The starting design is a nanobody set against a bacterial acyl-CoA thioesterase. Its CDR3 loop lies across a target helix and pairs with the backbone of a neighbouring strand. CDR1 meets the same helix, while CDR2 rests on an adjoining loop.

Target sequence: MGIVYHANYLKWLEIGRTELLREMGIVYVELEATGYNLPLTEVCCHYLAPARYDDFILVETGIDYLKRASIKFNYTIWDEKKEKALVEGYSIHAFTNNKGKMVRAPKEVVEKIKEYM

Starting nanobody: QVQLVESGGGSVQAGGSLRLSCAASGSISDFIAMAWFRQAPGKGREGVAVINQGSRYADAVKGRFTISQDNAKNTLYLQMNSLKPEDTAMYYCAAVFYFRKGGTYWEPEGYQYWGQGTQVTVSS

Predicted starting complex, target first:
């Protein structure tokens, strides 16, 4: 039986953070249209235990912190009963302008994120 | 923004079959899970079937119901066989990309997107 490849986990993490932001009213394409980007600066995954292709997994996504010019997401992938963590990880993203320079997170974005934290 | 629309509900006699469909406006392959929930009058929503990497079923429907999906059509299905009067309920399609802390597949609060529901009525 197959083991879930590491790349599959990274796709699920990306989808999770994108949809978490969308729930807050923060859509990447709209953010970019107003002159801001949110590039990844760091990602880490600890692969704690293997999962088989047929195993049920639970992907948990949240926000660890919001700083003046950065945001950190946390992730845990659990087994079906949420008894064993299979993957733990995080990603850190910077707020930048269209020239790639770090800038302060837009006020509206900060307010939306603080409502969820 | 994902929209889910259920269809295929109706009235049947006990022992009959129905197939529910849930059409999605976006790609269903990106969801970590999709599910069918049901709500009988005066009761809360309860999980019926969940599809993730595999499929799981509530005890009350095991062996009678089958959840499946067609990624090309962006459609989730619930084949319901050997229907019983206690299966009478409004059936809802649900989908999720990720769970917040405390979420589970079997609790309605874990799901991000919901359809409007389709009624299934099973007569004795």
């Amino acid at each position: 039986m197959g083991i879930v490849y590491h790349a599959n986990y990274l796709k699920w993490l990306e989808i999770g953070r994108t949809e978490l932001l969308r729930e807050m009213g923060i859509v990447y394409v709209e953010l970019e249209a107003t002159g801001y980007n949110l590039p990844l600066t760091e990602v880490c995954c600890h692969y704690l235990a293997p999962a088989r292709y047929d195993d049920f997994i639970l992907v948990e996504t949240g926000i660890d912190y919001l700083k003046r010019a950065s945001i950190k997401f946390n992730y845990t992938i659990w087994d079906e009963k949420k008894e064993k963590a299979l993957v733990e990880g995080y990603s850190i993203h910077a707020f930048t302008n269209n020239k790639g320079k770090m800038v302060r997170a837009p006020k509206e974005v900060v307010e939306k994120i603080k409502e969820y934290m | 923004q994902v929209q889910l629309v259920e269809s295929g509900g109706g009235s049947v006699q006990a022992g009959g079959s129905l197939r529910l469909s849930c059409a999605a406006s976006g790609s269903i392959s990106d969801f970590i899970a999709m599910a069918w929930f049901r709500q009988a009058p005066g009761k809360g929503r309860e999980g019926v079937a969940v599809i993730n990497q595999g499929s799981r079923y509530a005890d009350a429907v095991k062996g009678r119901f089958t959840i499946s999906q067609d990624n090309a059509k962006n459609t989730l299905y619930l084949q319901m066989n050997s229907l019983k009067p206690e299966d009478t309920a409004m059936y809802y399609c649900a989908a999720v990309f990720y769970f917040r802390k405390g979420g589970t597949y079997w609790e309605p609060e874990g799901y991000q997107y919901w359809g409007q529901g389709t009624q299934v009525t099973v007569s004795s």

All structures and outcomes here come from computed models of the complex and ratings of their interfaces, not from measurements. Residues are numbered sequentially along each chain, without an antibody scheme. Every swap is in the nanobody, and each variant is compared with its parent, the best design so far.

What does Tyr98His/Gly102Asn do in CDR3? Tyr98 lies against target Gly16, Glu19, Leu20 and Thr61, and both touches and hydrogen-bonds to target Glu23. Gly102 only grazes target Glu60 and Lys82.

Result: The variant ranks lower and cannot be placed reliably on the target. Histidine may be too short to replace the tyrosine, though either swap could be responsible.

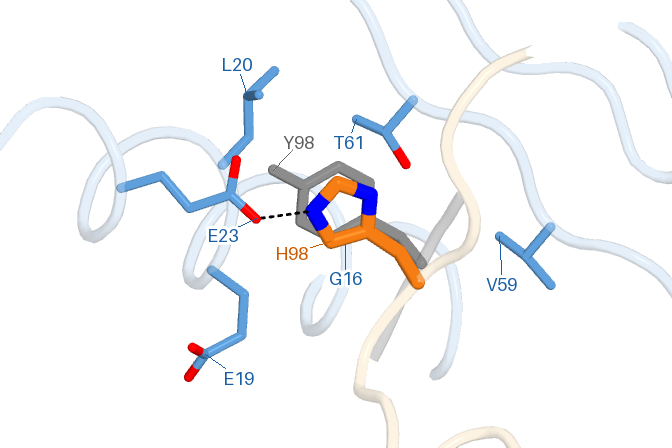
Tyr98His near target Gly16, Glu19, Leu20 and Glu23, with the old side chain gray, the new one orange and target residues blue. Each close-up shows one of several predicted models, with close polar atoms joined by dashes; only those that persist from model to model count as bonds in the text.

How does Tyr98Asp/Tyr113Phe fare? Both CDR3 tyrosines hydrogen-bond to the target helix, Tyr98 to its Glu23 and Tyr113 to its Glu19.

Result: The modelled interaction gets much weaker, with no dependable pose. Both hydroxyls are gone, and the target's glutamates probably repel the new aspartate.

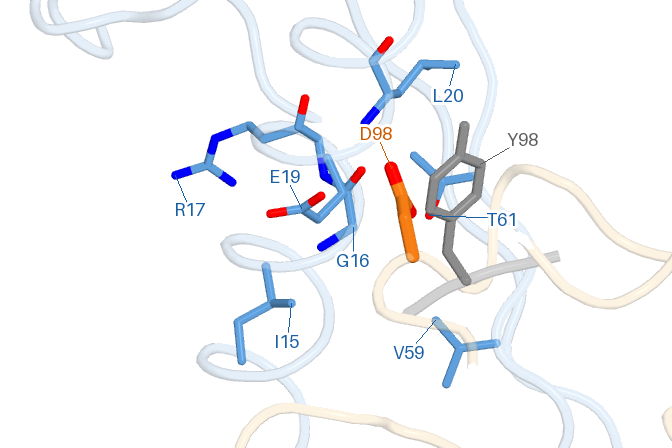
Tyr98Asp laid onto the parent's pose, near target Gly16, Glu19 and Leu20.

What follows from Arg100Ser/Lys101Arg in CDR3? Arg100 forms a salt bridge with target Glu23 and leans on target Tyr116, while Lys101 hardly reaches target Glu60 and Lys82.

Result: This pair is far inferior by the score, and its placement is uncertain. An arginine next door apparently cannot stand in for the one removed.

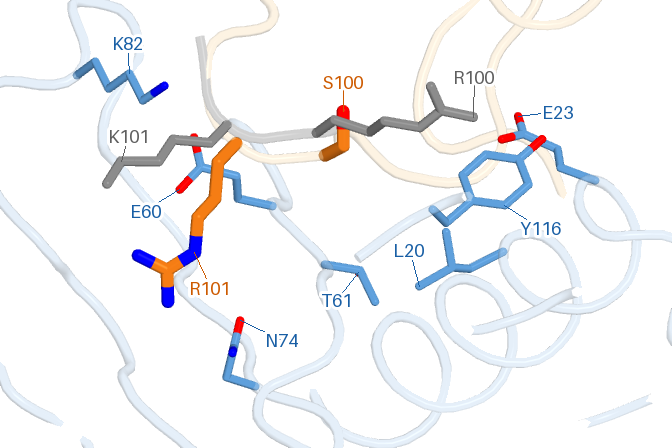
Arg100Ser/Lys101Arg laid onto the parent's pose, near target Glu23, Glu60, Lys82 and Tyr116.

What happens with Ile32Leu/Gly54Asp? Ile32 in CDR1 sits against target Trp12, Ile57 and Val59. Gly54 in CDR2 brushes target Asp54 and Phe56.

Result: The variant ranks higher and becomes the parent. Leu32 touches target Trp12 and Val59, and the new aspartate makes little contact. Elsewhere, nanobody Asp30 leaves target Ile15, nanobody Gln53 leaves target Asp54, and nanobody Asn52 loses its hydrogen bond to the target's Ile57 backbone. Leucine may fit the hydrophobic patch more comfortably, but the contacts do not explain the gain.

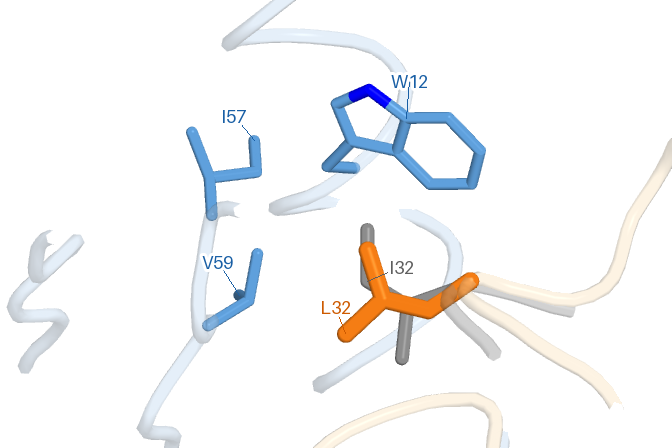
Ile32Leu beside target Trp12, Ile57 and Val59.

Where does Arg56Gln/Phe99His rank? Arg56 in CDR2 contacts target Phe56 and Glu80, forming a salt bridge with the latter. Phe99 in CDR3 covers target Leu58, and its backbone hydrogen-bonds to those of target Val59 and Thr61.

Result: It ranks far lower, and no convincing complex emerges. Losing a charge pair and putting a polar ring against leucine could each contribute.

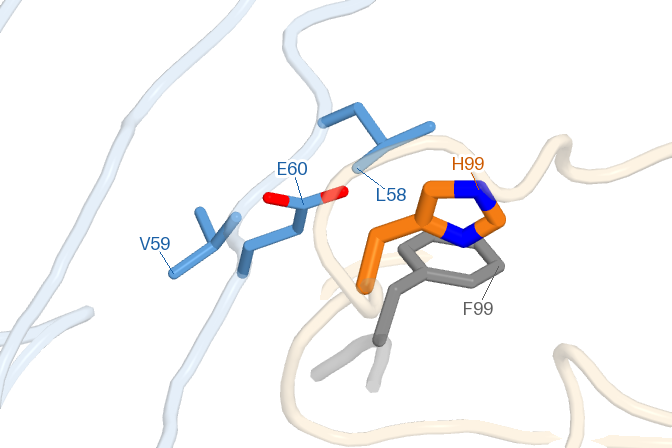
Phe99His laid onto the parent's pose, beside target Leu58, Val59 and Glu60.

What does Val50Leu change? Val50 in CDR2 rests against the ring of target Phe56.

Result: The modelled interaction gets stronger, and the swap is carried forward. Leu50 meets the same ring, so its longer hydrophobic side chain probably fills out an existing contact.

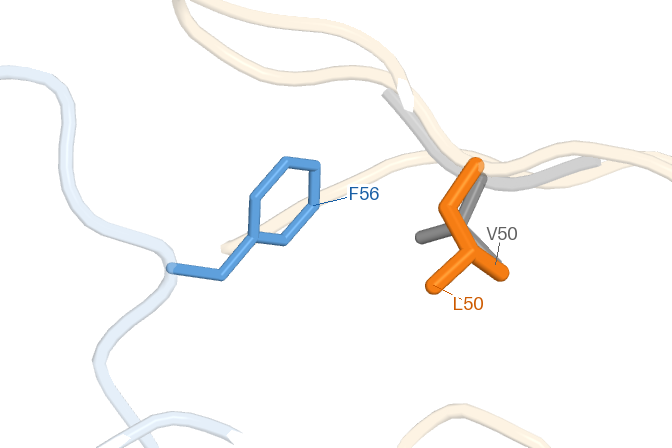
Val50Leu beside target Phe56.

How does Phe99Leu compare with this parent? The phenylalanine lies on target Leu58, where CDR3 pairs with the target strand.

Result: By the score it is far inferior, and it has no reliable pose. Leucine is hydrophobic and offers the same backbone groups, which suggests that the ring's size or flat shape matters.

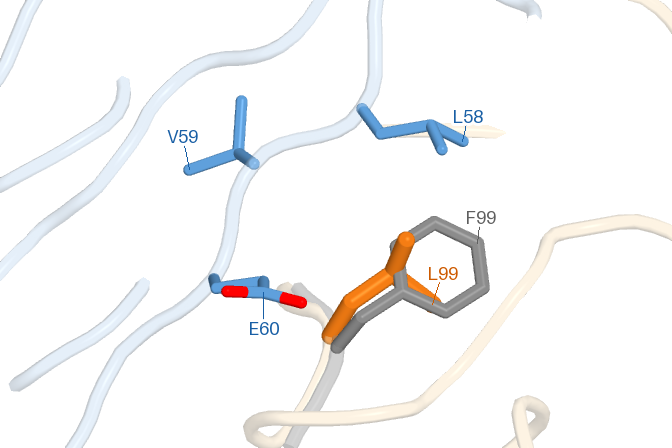
Phe99Leu beside target Leu58, Val59 and Glu60.

What is the effect of Arg100Ala? In this parent, Arg100 pairs with target Glu23 and both touches and hydrogen-bonds to target Tyr116.

Result: The variant ranks much lower, with its position unresolved. A methyl group has neither the charge nor the reach for those contacts, which likely accounts for the drop.

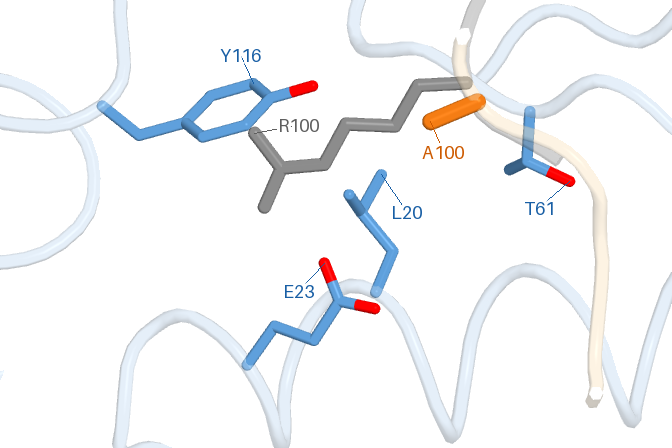
Arg100Ala near target Leu20, Glu23 and Tyr116.

What comes of Asp54Asn/Phe99Arg? The nanobody's Asp54 sits near the like charge of the target's own Asp54, and Phe99 covers target Leu58.

Result: The modelled interaction becomes far weaker, leaving no trustworthy contacts to inspect. Any relief of charge repulsion seems outweighed by placing a charged arginine against a hydrophobic side chain.

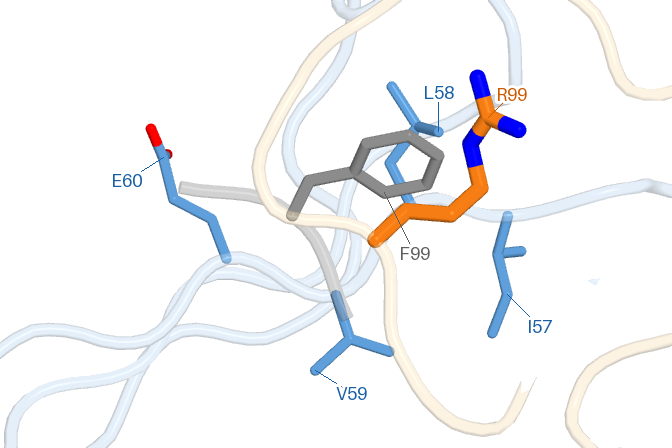
Phe99Arg beside target Ile57, Leu58, Val59 and Glu60.

How does Phe97Ser/Phe99Tyr turn out? Phe97 in CDR3 lies on target Ile15 and Glu19 in the helix, and Phe99 on target Leu58 in the strand.

Result: It ranks far below the parent and finds no clear placement. Serine gives up a broad packing surface, and tyrosine's hydroxyl may be hard to accommodate, but the two effects cannot be separated.

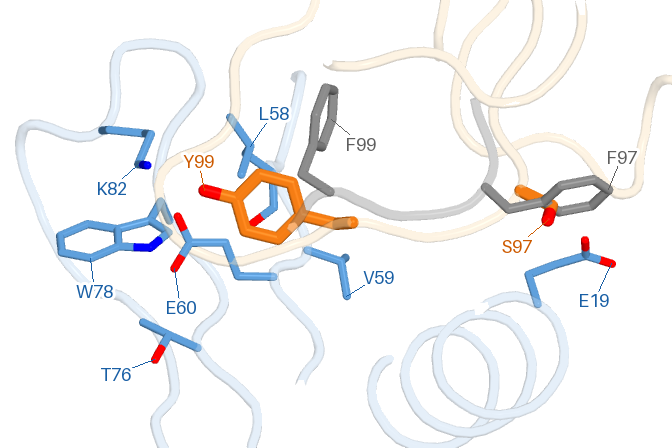
Phe97Ser/Phe99Tyr laid onto the parent's pose, near target Glu19, Leu58 and Glu60.

What do Tyr98His/Arg100Asn do together? Both original side chains engage target Glu23, one through a hydrogen bond and the other through a salt bridge.

Result: The combination is greatly inferior by the score, and its pose is doubtful. Two shorter, largely neutral side chains probably leave that glutamate without its partners.

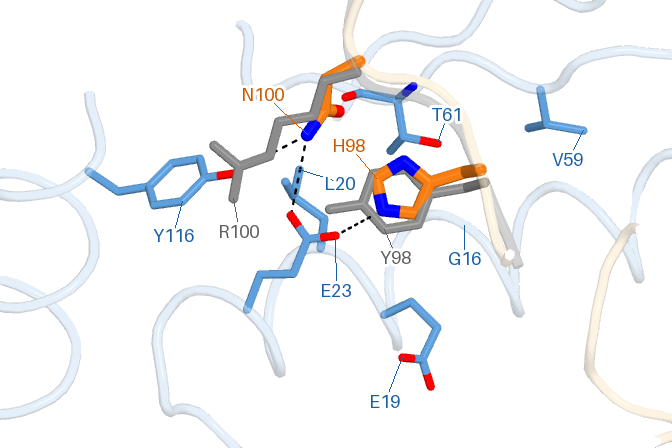
Tyr98His/Arg100Asn near target Glu19, Leu20, Glu23 and Tyr116.

What about Arg100Ser alone? The arginine again starts in contact with target Glu23 and Tyr116.

Result: The modelled interaction gets much weaker, and the nanobody cannot be positioned with confidence. As with alanine, one swap is enough, so a small polar group appears to be no substitute for a long, positive one.

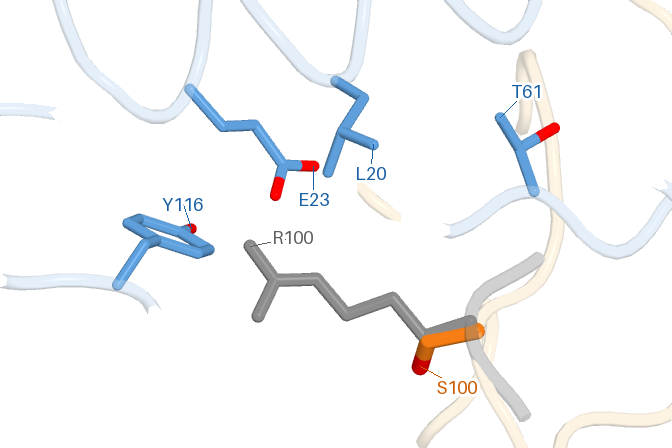
Arg100Ser near target Leu20, Glu23 and Tyr116.

How does Leu32Arg/Tyr98Val fare? In this parent Leu32 touches target Trp12, Ile57 and Val59, while Tyr98 spans the target helix from Gly16 to Glu23.

Result: This variant ranks far lower, without a credible pose. Arginine would bring charge into a hydrophobic patch, and valine lacks tyrosine's ring and hydroxyl; either might be costly.

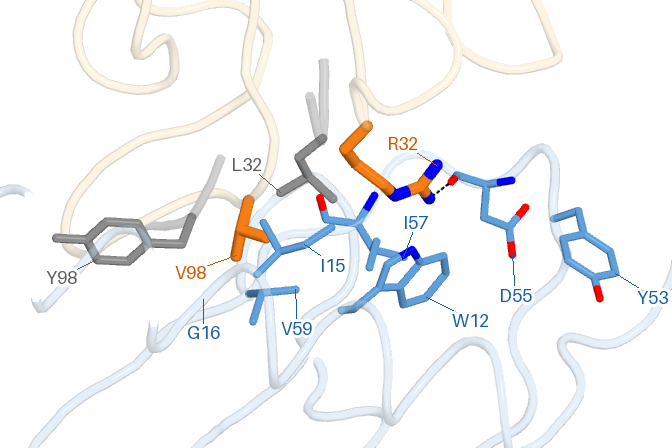
Leu32Arg/Tyr98Val near target Trp12, Gly16, Ile57 and Val59.

What happens with Arg100Phe/Tyr113Asn? Arg100 links target Glu23 and Tyr116, and Tyr113 hydrogen-bonds to target Glu19.

Result: The pair is much inferior by the score, and the predicted arrangement is unreliable. Phenylalanine cannot form a salt bridge, so bulk alone may not suffice, although the second swap clouds that reading.

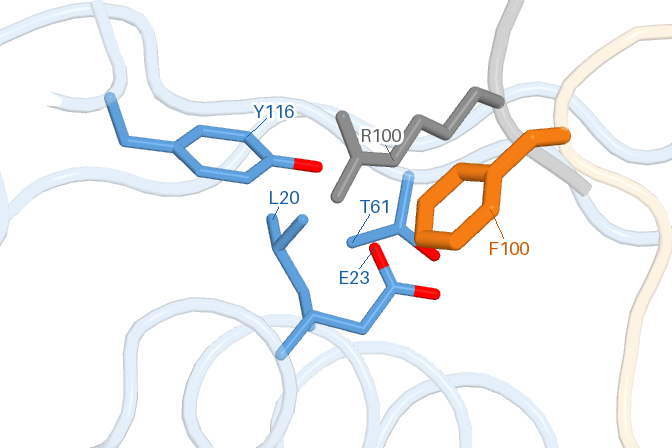
Arg100Phe near target Leu20, Glu23 and Tyr116.

Where does Leu32Tyr/Tyr113Lys rank? Leu32 occupies the patch of target Trp12, Ile57 and Val59, and Tyr113 offers its hydroxyl to target Glu19.

Result: It ranks far lower. Tyr32 keeps those neighbours and adds a hydrogen bond to the target's Ile57 backbone, while Lys113 finds no lasting partner. Nanobody Phe99 gains packing against target Val59 and Glu60, but nanobody Tyr98 loses its packing against target Glu23. The larger ring might shift CDR3, though these contacts do not readily explain so large a fall.

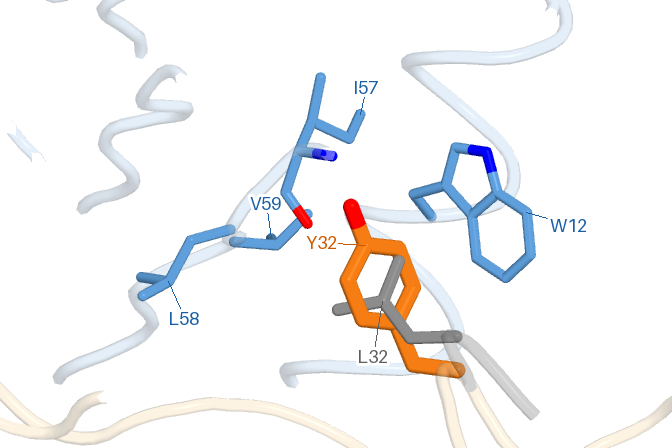
Leu32Tyr beside target Trp12, Ile57, Leu58 and Val59.

What follows from Leu32Trp/Tyr105Phe? Leu32 touches target Trp12, Ile57 and Val59. Tyr105 in CDR3 lies along target Phe56, Ile57 and Leu58 and hydrogen-bonds to the backbone of that isoleucine.

Result: The modelled interaction is far weaker, with no settled pose. Tryptophan may crowd the patch, and phenylalanine lacks the hydroxyl for the hydrogen bond.

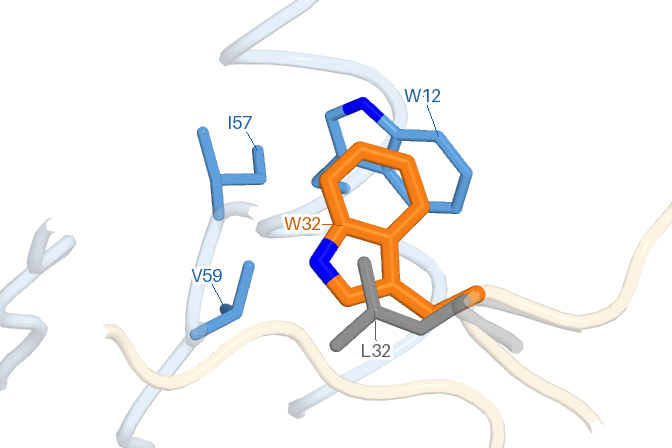
Leu32Trp laid onto the parent's pose, beside target Trp12, Ile57 and Val59.

What does Asp30Asn/Tyr113Val do? Asp30 in CDR1 began with a salt bridge to target Lys11, but in this parent it only skims target Trp12 and Ile15. Tyr113 hydrogen-bonds to target Glu19.

Result: The variant is superior by the score, and both swaps are kept. Asn30 settles against target Ile15, while Val113 makes no consistent contact. A neutral amide may suit that hydrophobic neighbour better than a carboxylate, and the tyrosine's hydrogen bond appears dispensable, but neither swap can be credited alone.

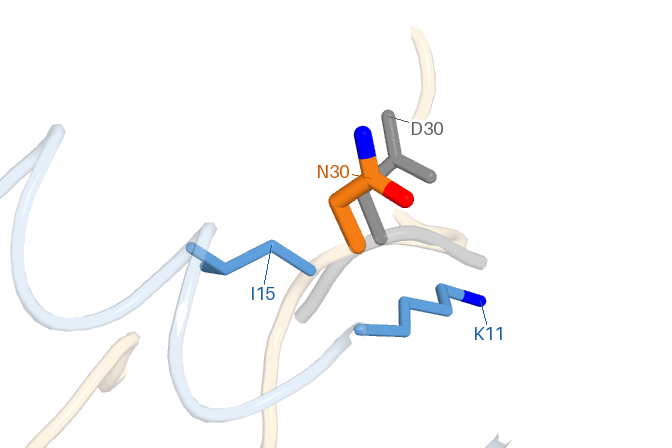
Asp30Asn beside target Lys11 and Ile15.

The best design overall carries Asp30Asn/Ile32Leu/Val50Leu/Gly54Asp/Tyr113Val. It ranks far higher than the start, and its interface is predicted with confidence.

Final nanobody: QVQLVESGGGSVQAGGSLRLSCAASGSISNFLAMAWFRQAPGKGREGVALINQDSRYADAVKGRFTISQDNAKNTLYLQMNSLKPEDTAMYYCAAVFYFRKGGTYWEPEGYQVWGQGTQVTVSS

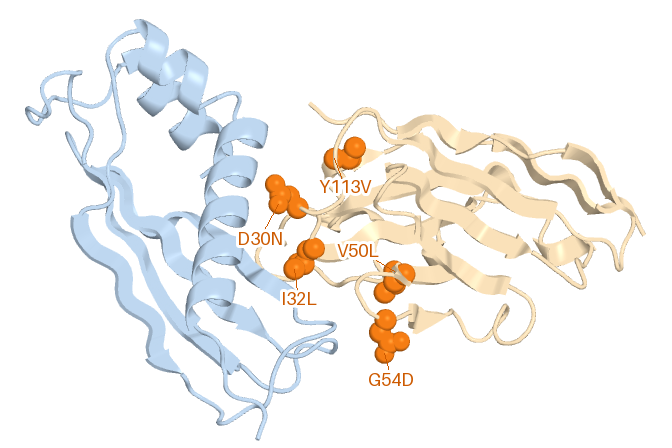
The whole final complex, with the target pale blue, the nanobody pale orange and side chains that differ from the start as orange spheres.

Against this target, the predictions favor an intact CDR3 core. The clearest evidence, from single swaps, supports phenylalanine at nanobody position 99, over target Leu58, and a long, positive arginine at 100, reaching target Glu23 and Tyr116. Paired swaps also suggest keeping the nanobody's aromatic Phe97 and Tyr98 on the helix, and its Tyr105 bonded to the target's Ile57 backbone. Nanobody Arg56 retains its salt bridge to target Glu80, though it is never varied alone.

Around that core, the models favor medium-sized hydrophobic side chains: leucine at 50 against target Phe56 and, less certainly, leucine at 32 against target Trp12 and Val59. A neutral Asn30 paired with Val113 also suits the nanobody. The predictions argue against shortening or neutralizing its Arg100, replacing its core aromatic residues, pointing an acid at the target helix's glutamates, or putting a charged or bulky side chain at nanobody position 32.